Target, protoporphyrinogen IX dehydrogenase [quinone] from Bacteria: MSNILIVYSTVHGQTRKICDYMQEKLEAAGETVTLSALQDKPDLSAFDKVFIGASIRHGKHRPELYQYVAANKALLDTKPNGFFSVSLVARKPGKNTPETNMYMQAFLKQSEWQPKELEVFGGNLDYQYYGPMDRNIIRFIMWITKGPTDPHTKVEYTDWAKVDNYVERILSA
Binder, the starting design, a 65-residue minibinder: QPLSEEEKRTIIARAIALYIAIRGDPNEEARELAERLVAEALSDDADLSVLEDIAEELLEQYVYD

The predicted pose of the binder on its target:
Amino acid sequence: MSNILIVYSTVHGQTRKICDYMQEKLEAAGETVTLSALQDKPDLSAFDKVFIGASIRHGKHRPELYQYVAANKALLDTKPNGFFSVSLVARKPGKNTPETNMYMQAFLKQSEWQPKELEVFGGNLDYQYYGPMDRNIIRFIMWITKGPTDPHTKVEYTDWAKVDNYVERILSA
Amino acid sequence: QPLSEEEKRTIIARAIALYIAIRGDPNEEARELAERLVAEALSDDADLSVLEDIAEELLEQYVYD
């Protein structure tokens, strides 16, 4: 039995949903899991394993993620650890691995941290989150990318088999 | 696959409309991406995969978790 911390950053809840699912699976396997929001800046010193999951907003990870990693990198490096990034583009083949996802690569370069277990997950699209102007902008962009344009669309792109695989990597870490 | 002339005209019109909608947005990266999208759409050698890549980056400026 290990004591696992999962730190998450989310605006609309998809990254939290992924973390809730991971917690359920890890606890069913006999682990103790604590979920903490990034803004709470959890103290990681008491945990055996530490994983961080963060979504993209306006084309980048939030500054608070970089601040937290910089403050804790030395301690993170002493423990089994990982990082997963949640972005819409991670739904696409050719952009859905740590090596091919531009936001993961930007994170690795900018943070100068080398997490041990890396992954990227697709997020979701719910047009109801956005006002009429942004909704129509998104619809035009979606038309070019051959995605859904119906303004009532609600789609989850997260590949849950990949999430299950990441849970196994957490267990083995 | 090459675009038909009709498809190309439609993409150009929509890229220009999108640029006009975005050009007042304080988000500089979104404006720059919209400019790149129009430039690619108007080029003689317009490439659908390049258009799609630019559009995906632009999408990430507006869609988020």

The target enzyme belongs to the heme synthesis pathway. The site combines several surfaces. One target helix offers a greasy face: I137, F140, I141, W143 and I144. Nearby lie the basic residues R91, K92, K95 and K146. Loops around V11 to G13 and R57 to G59 supply polar groups and exposed backbone, and strand residues such as S55, V86 and S87 line the space between. The binder meets the greasy face with helix 1 and the rest mostly with helix 3 and the short C-terminal loop after it. All structures and binding effects described here are computed predictions, not laboratory measurements.

Each trial below changes the template, meaning the best design so far. The first template is the starting design.

Trial 1. E60 and Y62 sit near the end of the binder's helix 3. What does the double mutation E60I+Y62M do?

Result: it is inferior by the score, and the template stays as it was. In the template, E60's side chain hydrogen-bonds to the backbone of the target's L88 and V89, while Y62 lies against I137 and I138. I60 loses those side-chain bonds but keeps a backbone pairing with G59. M62 touches I138 and D134. One inference is that the lost polar bonds and the lost aromatic ring add up, but the pair cannot be divided.

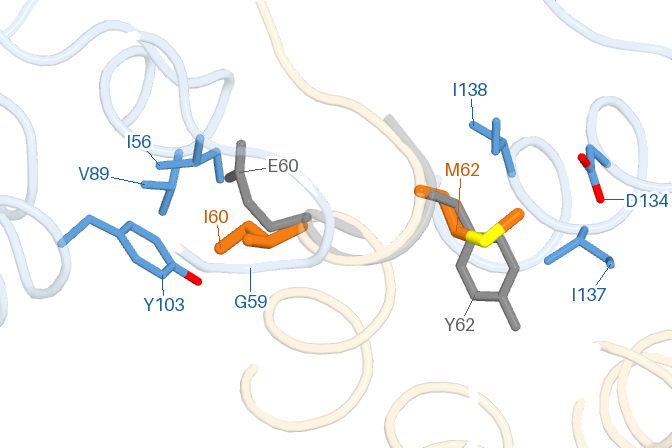
Close-up of E60I+Y62M, with the old side chains gray, the new ones orange and target residues blue, including G59, V89, Y103, D134 and I138. These views use one predicted model apiece and draw its polar contacts as dashes; only those that persist from model to model count as bonds in the text.

Trial 2. What if two tryptophans go in together, E60W in helix 3 and V63W in the loop that follows?

Result: the mutations are predicted to diminish binding by a large margin, so they are dropped. E60 starts out surrounded by I56, S87, L88 and Y103 of the target; W60 touches only V89 and M102, and the backbone pairing with G59 disappears. V63 gives up L125 and I138, and W63 meets S87, L88, G123 and N124 instead. The likely reason is size: two bulky indoles seem too much for this part of the site.

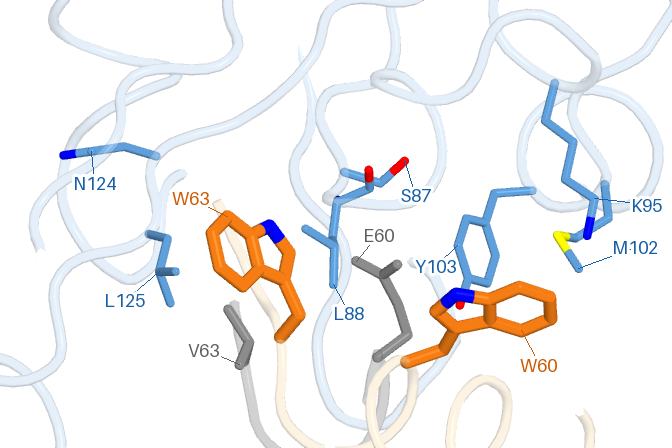
Close-up of E60W+V63W, with target residues S87, L88, M102, Y103 and N124 among those drawn.

Trial 3. The binder ends in Y64 and D65, both in the C-terminal loop. How does Y64F+D65I compare with the template?

Result: there is little to separate them, and the template is kept. F64 still lies against the target's V11, H12 and R57, and its backbone still bonds to H12 and Y130. D65 uses its side chain to bond with T10, T15 and the backbone of G13, Q14 and T15. I65 cannot do that, but it touches V86, S87 and G123, which D65 does not. Perhaps the new greasy contact pays for the lost polar bonds, while phenylalanine preserves the aromatic ring.

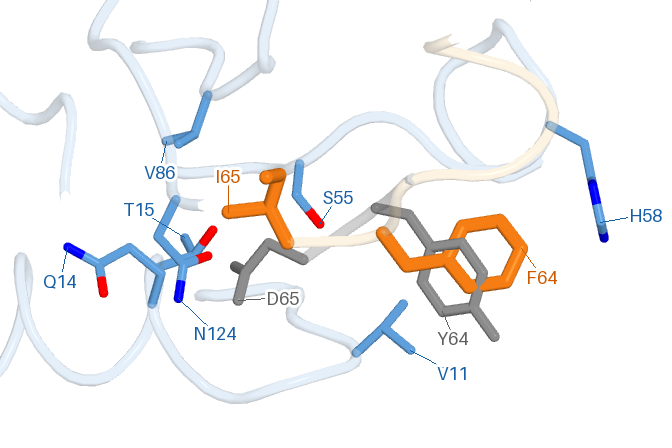
Close-up of Y64F+D65I, showing target residues V11, Q14, T15, S55, H58, V86 and N124.

Trial 4. Is the aromatic residue in that loop replaceable by proline, as in Y64P?

Result: predicted affinity decreases, and the starting design remains the template. Y64 touches V11, H12, R57 and Y130 on the target, and its backbone bonds to H12 and Y130. P64 reaches only V11 and H12, without those bonds. Proline is smaller and has no aromatic ring, which probably explains why it covers less of the target here.

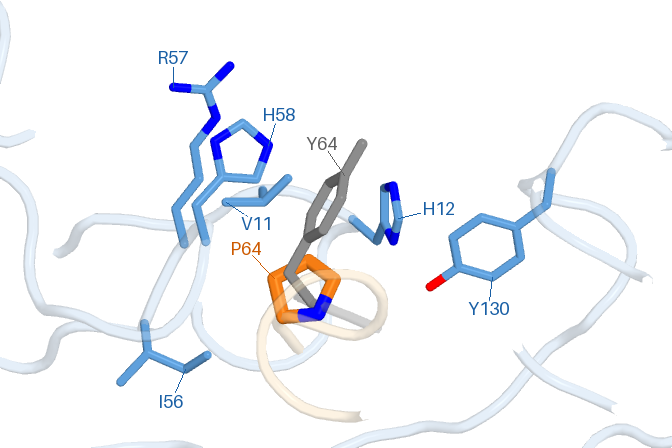
Close-up of Y64P beside target residues V11, H12, I56, R57, H58 and Y130.

Trial 5. At the binder's last residue, what does the single mutation D65Q change?

Result: the score hardly moves, so D65Q is not carried forward. The contacts, however, are rearranged. D65's side-chain bonds to T10, T15 and the backbone of G13 to T15 are gone. Q65 instead bonds through its backbone to T10, Q14 and T15, through its side chain to the backbone of N124, and touches V86, S87 and G123. A fair inference is that one polar network replaces another of similar worth, negative charge or not.

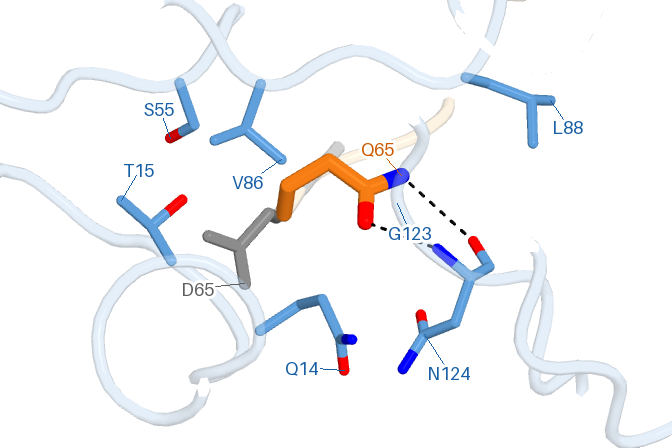
Close-up of D65Q, with target residues Q14, T15, S55, V86, L88, G123 and N124.

Trial 6. E56 lies in helix 3, facing basic target residues. Does shortening it with E56D matter?

Result: the two designs score about the same, and the template stands. E56 forms salt bridges with R91 and K92 and also touches V89 and T145. D56 is one carbon shorter and loses the touches on V89 and T145, yet both salt bridges remain. Keeping the negative charge is the likely reason so little changes.

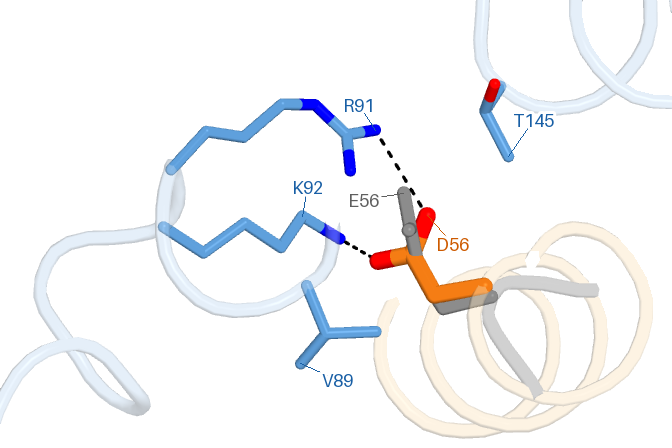
Close-up of E56D, with target residues V89, R91, K92 and T145.

Trial 7. R14 is in the middle of helix 1, on the side facing the greasy helix of the target. What follows from R14V?

Result: the mutation is predicted to boost binding, and R14V joins the template. R14 lies against W143, whereas V14 makes no steady contact of its own. Around it, K8 and R9 now reach W143 and I12 reaches F140, while L18 loses F140 and I141. The contacts alone do not account for the gain. A cautious inference is that a charged side chain is a poor match for a greasy surface, and valine removes it.

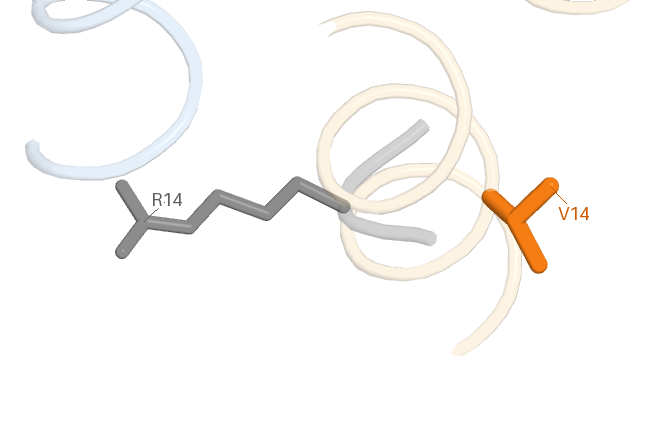
Close-up of R14V, with the old binder laid onto the new pose and no target residue close enough to be drawn.

Trial 8. With R14V in place, what happens to the template when helix 3 takes E56R+L58I?

Result: the pair is far inferior by the score and is discarded. In the template, E56 bridges to R91 and K92, and L58 sits against I141. For the variant, the model gives no trustworthy placement, so there are no new contacts to compare. Charge suggests a reason: arginine at 56 would bring a positive group to two positive target residues. L58I is the milder change, but its share remains unknown.

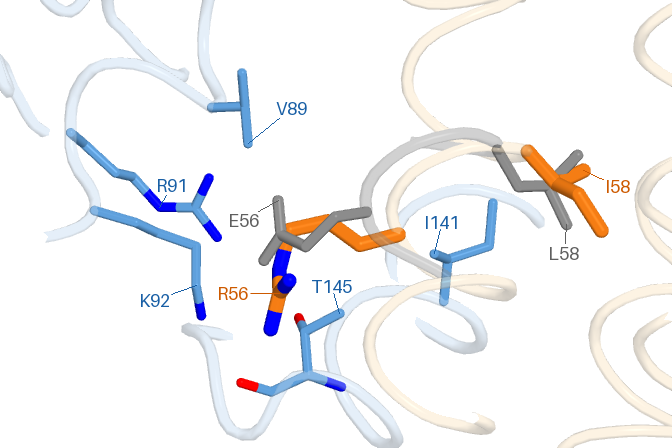
Close-up of E56R+L58I, with the variant laid onto the earlier design's pose near target residues V89, R91, K92, I141 and T145.

Trial 9. Two positions of helix 1 change at once in I12W+R23N. Does the template gain or lose?

Result: it loses, with a lower predicted affinity, and neither mutation is kept. I12 touches F140, W143 and I144, while W12 holds no steady contact. R23 has a salt bridge with D134 and also touches M133 and I137; N23 has none of these. V14 does pick up W143 and I144, evidently without making up the difference. The likely causes are a larger ring that fails to settle and a lost charge pair, in unknown proportion.

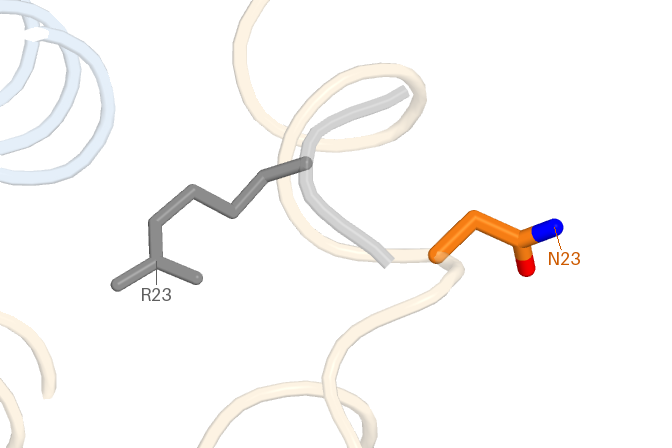
Close-up of R23N, with the old binder laid onto the new pose and no target residue close enough to be drawn.

Trial 10. Q61, late in helix 3, lies beside the target's H58. Is histidine an adequate stand-in, as Q61H?

Result: yes, as far as the prediction can tell; the score is nearly level and the template is unchanged. Both side chains touch H58 and hydrogen-bond to its backbone. H61 also touches G59, though residue 61 loses its own backbone bond to H58. Presumably either polar side chain can do this job.

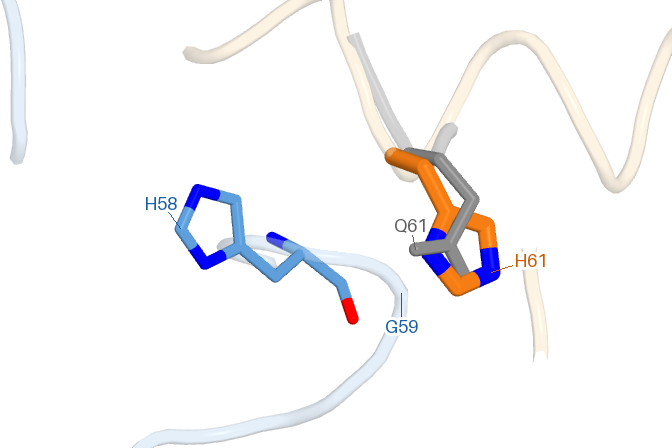
Close-up of Q61H next to target residues H58 and G59.

Trial 11. What does L48R, early in helix 3, do when combined with D65Q at the C-terminus?

Result: the pair is superior by the score, and both mutations enter the template beside R14V. Q65 adopts the network seen in trial 5: backbone bonds to T10, Q14 and T15, a side-chain bond to the backbone of N124, and contact with V86, S87 and G123. L48 makes only marginal contact with K146, and R48 places a second positive charge near that lysine, which would not be expected to help. The contacts therefore leave the gain unexplained. D65Q alone changed little in the earlier template, and L48R is never tested alone.

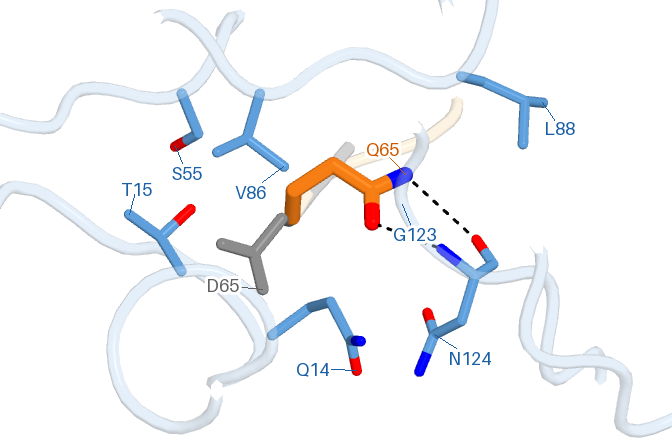
Close-up of D65Q, with target residues Q14, T15, S55, V86, L88, G123 and N124.

Trial 12. Two glutamates of helix 3 are replaced in E57R+E60M. How does the new template respond?

Result: predicted binding is essentially unchanged, and the mutations are not adopted. Residue 57 touches M102 either way. M60 gives up the side-chain bonds to the backbone of L88 and V89, but it keeps the G59 backbone pairing and lies against L88, V89 and Y103. Methionine's greasy contact may offset the lost polar bonds.

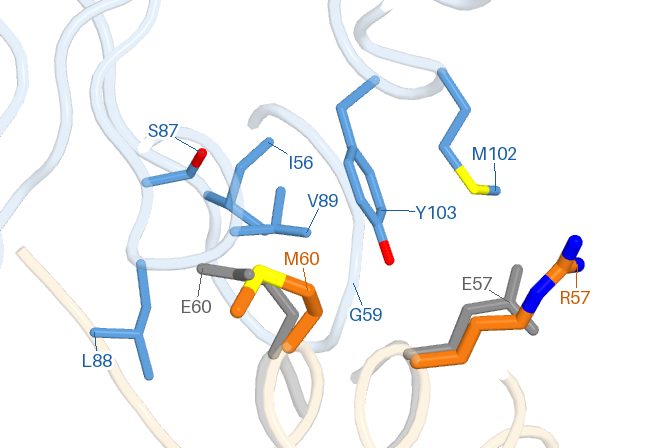
Close-up of E57R+E60M, with target residues I56, G59, S87, L88, V89, M102 and Y103.

Trial 13. Can the last residue be one carbon shorter, Q65N?

Result: the score stays about where it was, and Q65 remains. N65 keeps the backbone bonds to T10, Q14 and T15 and the side-chain bond to the backbone of N124. It touches Q14 rather than S87. The two side chains carry the same amide group, which probably explains the similarity.

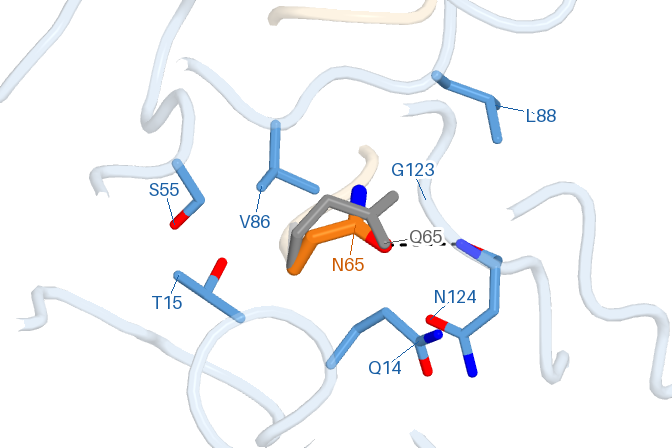
Close-up of Q65N among target residues Q14, T15, S55, V86, L88, G123 and N124.

Trial 14. Helix 3 now receives E57Y+E60H. Is the template improved?

Result: not noticeably; the designs are nearly tied, and the template carries on. Y57 touches M102, as E57 does. H60 retains the side-chain bonds to the backbone of L88 and V89, the pairing with G59, and contact with I56, L88 and Y103. Histidine is polar too, so it can plausibly replace glutamate here. Elsewhere, the salt bridge from D53 to K95 is lost.

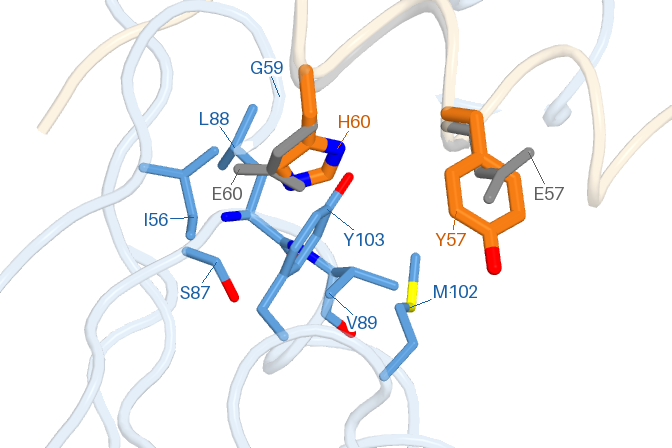
Close-up of E57Y+E60H, with target residues I56, G59, S87, L88, V89, M102 and Y103.

Trial 15. In helix 1, how much does I11V alter?

Result: very little, and isoleucine is retained. Both I11 and V11 of the binder rest against the target's W143. Valine is only one carbon smaller and just as greasy, so a near-equal score is unsurprising.

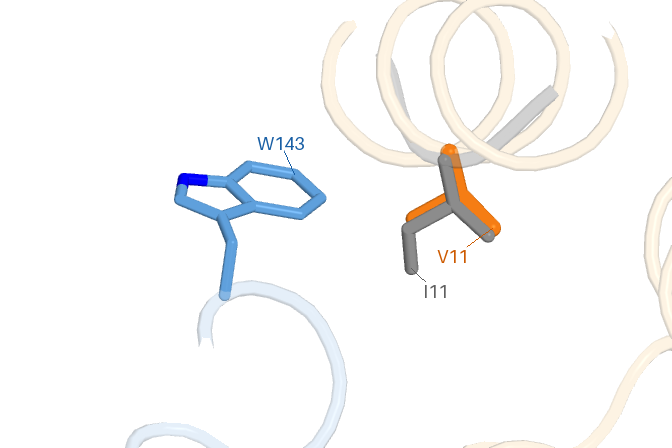
Close-up of I11V against target residue W143.

Trial 16. Proline returns to the loop, this time with a lysine in helix 1: T10K+Y64P. Does it fare as it did before?

Result: no clear change is predicted this time, and the template is left alone. K10 touches W143, as T10 does. Y64 touches V11, H12, R57, H58 and Y130, with bonds to H58 and Y130, and P64 again keeps only V11 and H12. The contacts do not show why the cost seen in trial 4 is absent. T10K may compensate, or the altered template may be more tolerant.

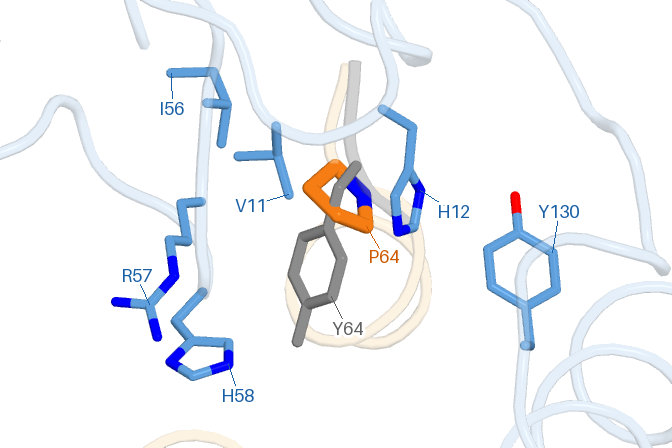
Close-up of Y64P with target residues V11, H12, I56, R57, H58 and Y130.

The best design is therefore the template from trial 11, carrying R14V+L48R+D65Q. Its predicted affinity is far above that of the starting design.

Final design: QPLSEEEKRTIIAVAIALYIAIRGDPNEEARELAERLVAEALSDDADRSVLEDIAEELLEQYVYQ

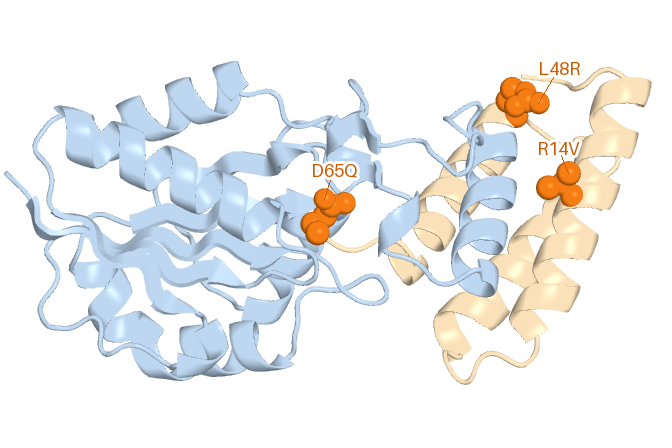
The whole final complex, with the target pale blue, the binder pale orange and the side chains that differ from the start shown as orange spheres.

What does this target want from a binder? Along helix 1, the predictions favor greasy side chains facing I137, F140, W143 and I144. Valine at 14 is the clearest case, since it beat arginine as a single change; isoleucine or valine serves at 11. Tryptophan at 12 is best avoided, though it was tested only alongside the loss of R23 and its bridge to D134.

On helix 3, position 56 favors a negative charge opposite R91 and K92. Glutamate and aspartate score alike, while arginine, tested with L58I, came with a large loss. Position 60 accepts glutamate, and methionine or histidine in pairs with changes at 57. Tryptophan there, paired with V63W, did very badly, and isoleucine, paired with Y62M, did worse than the template. Position 61 suits glutamine or histidine beside H58.

In the C-terminal loop, an aromatic residue at 64 is the safer choice: proline alone cost predicted affinity, though not when paired with T10K. Position 65 is forgiving, with aspartate, glutamine and asparagine all workable, and isoleucine too when paired with Y64F. Arginine at 48 belongs to the best design, but its own contribution remains open.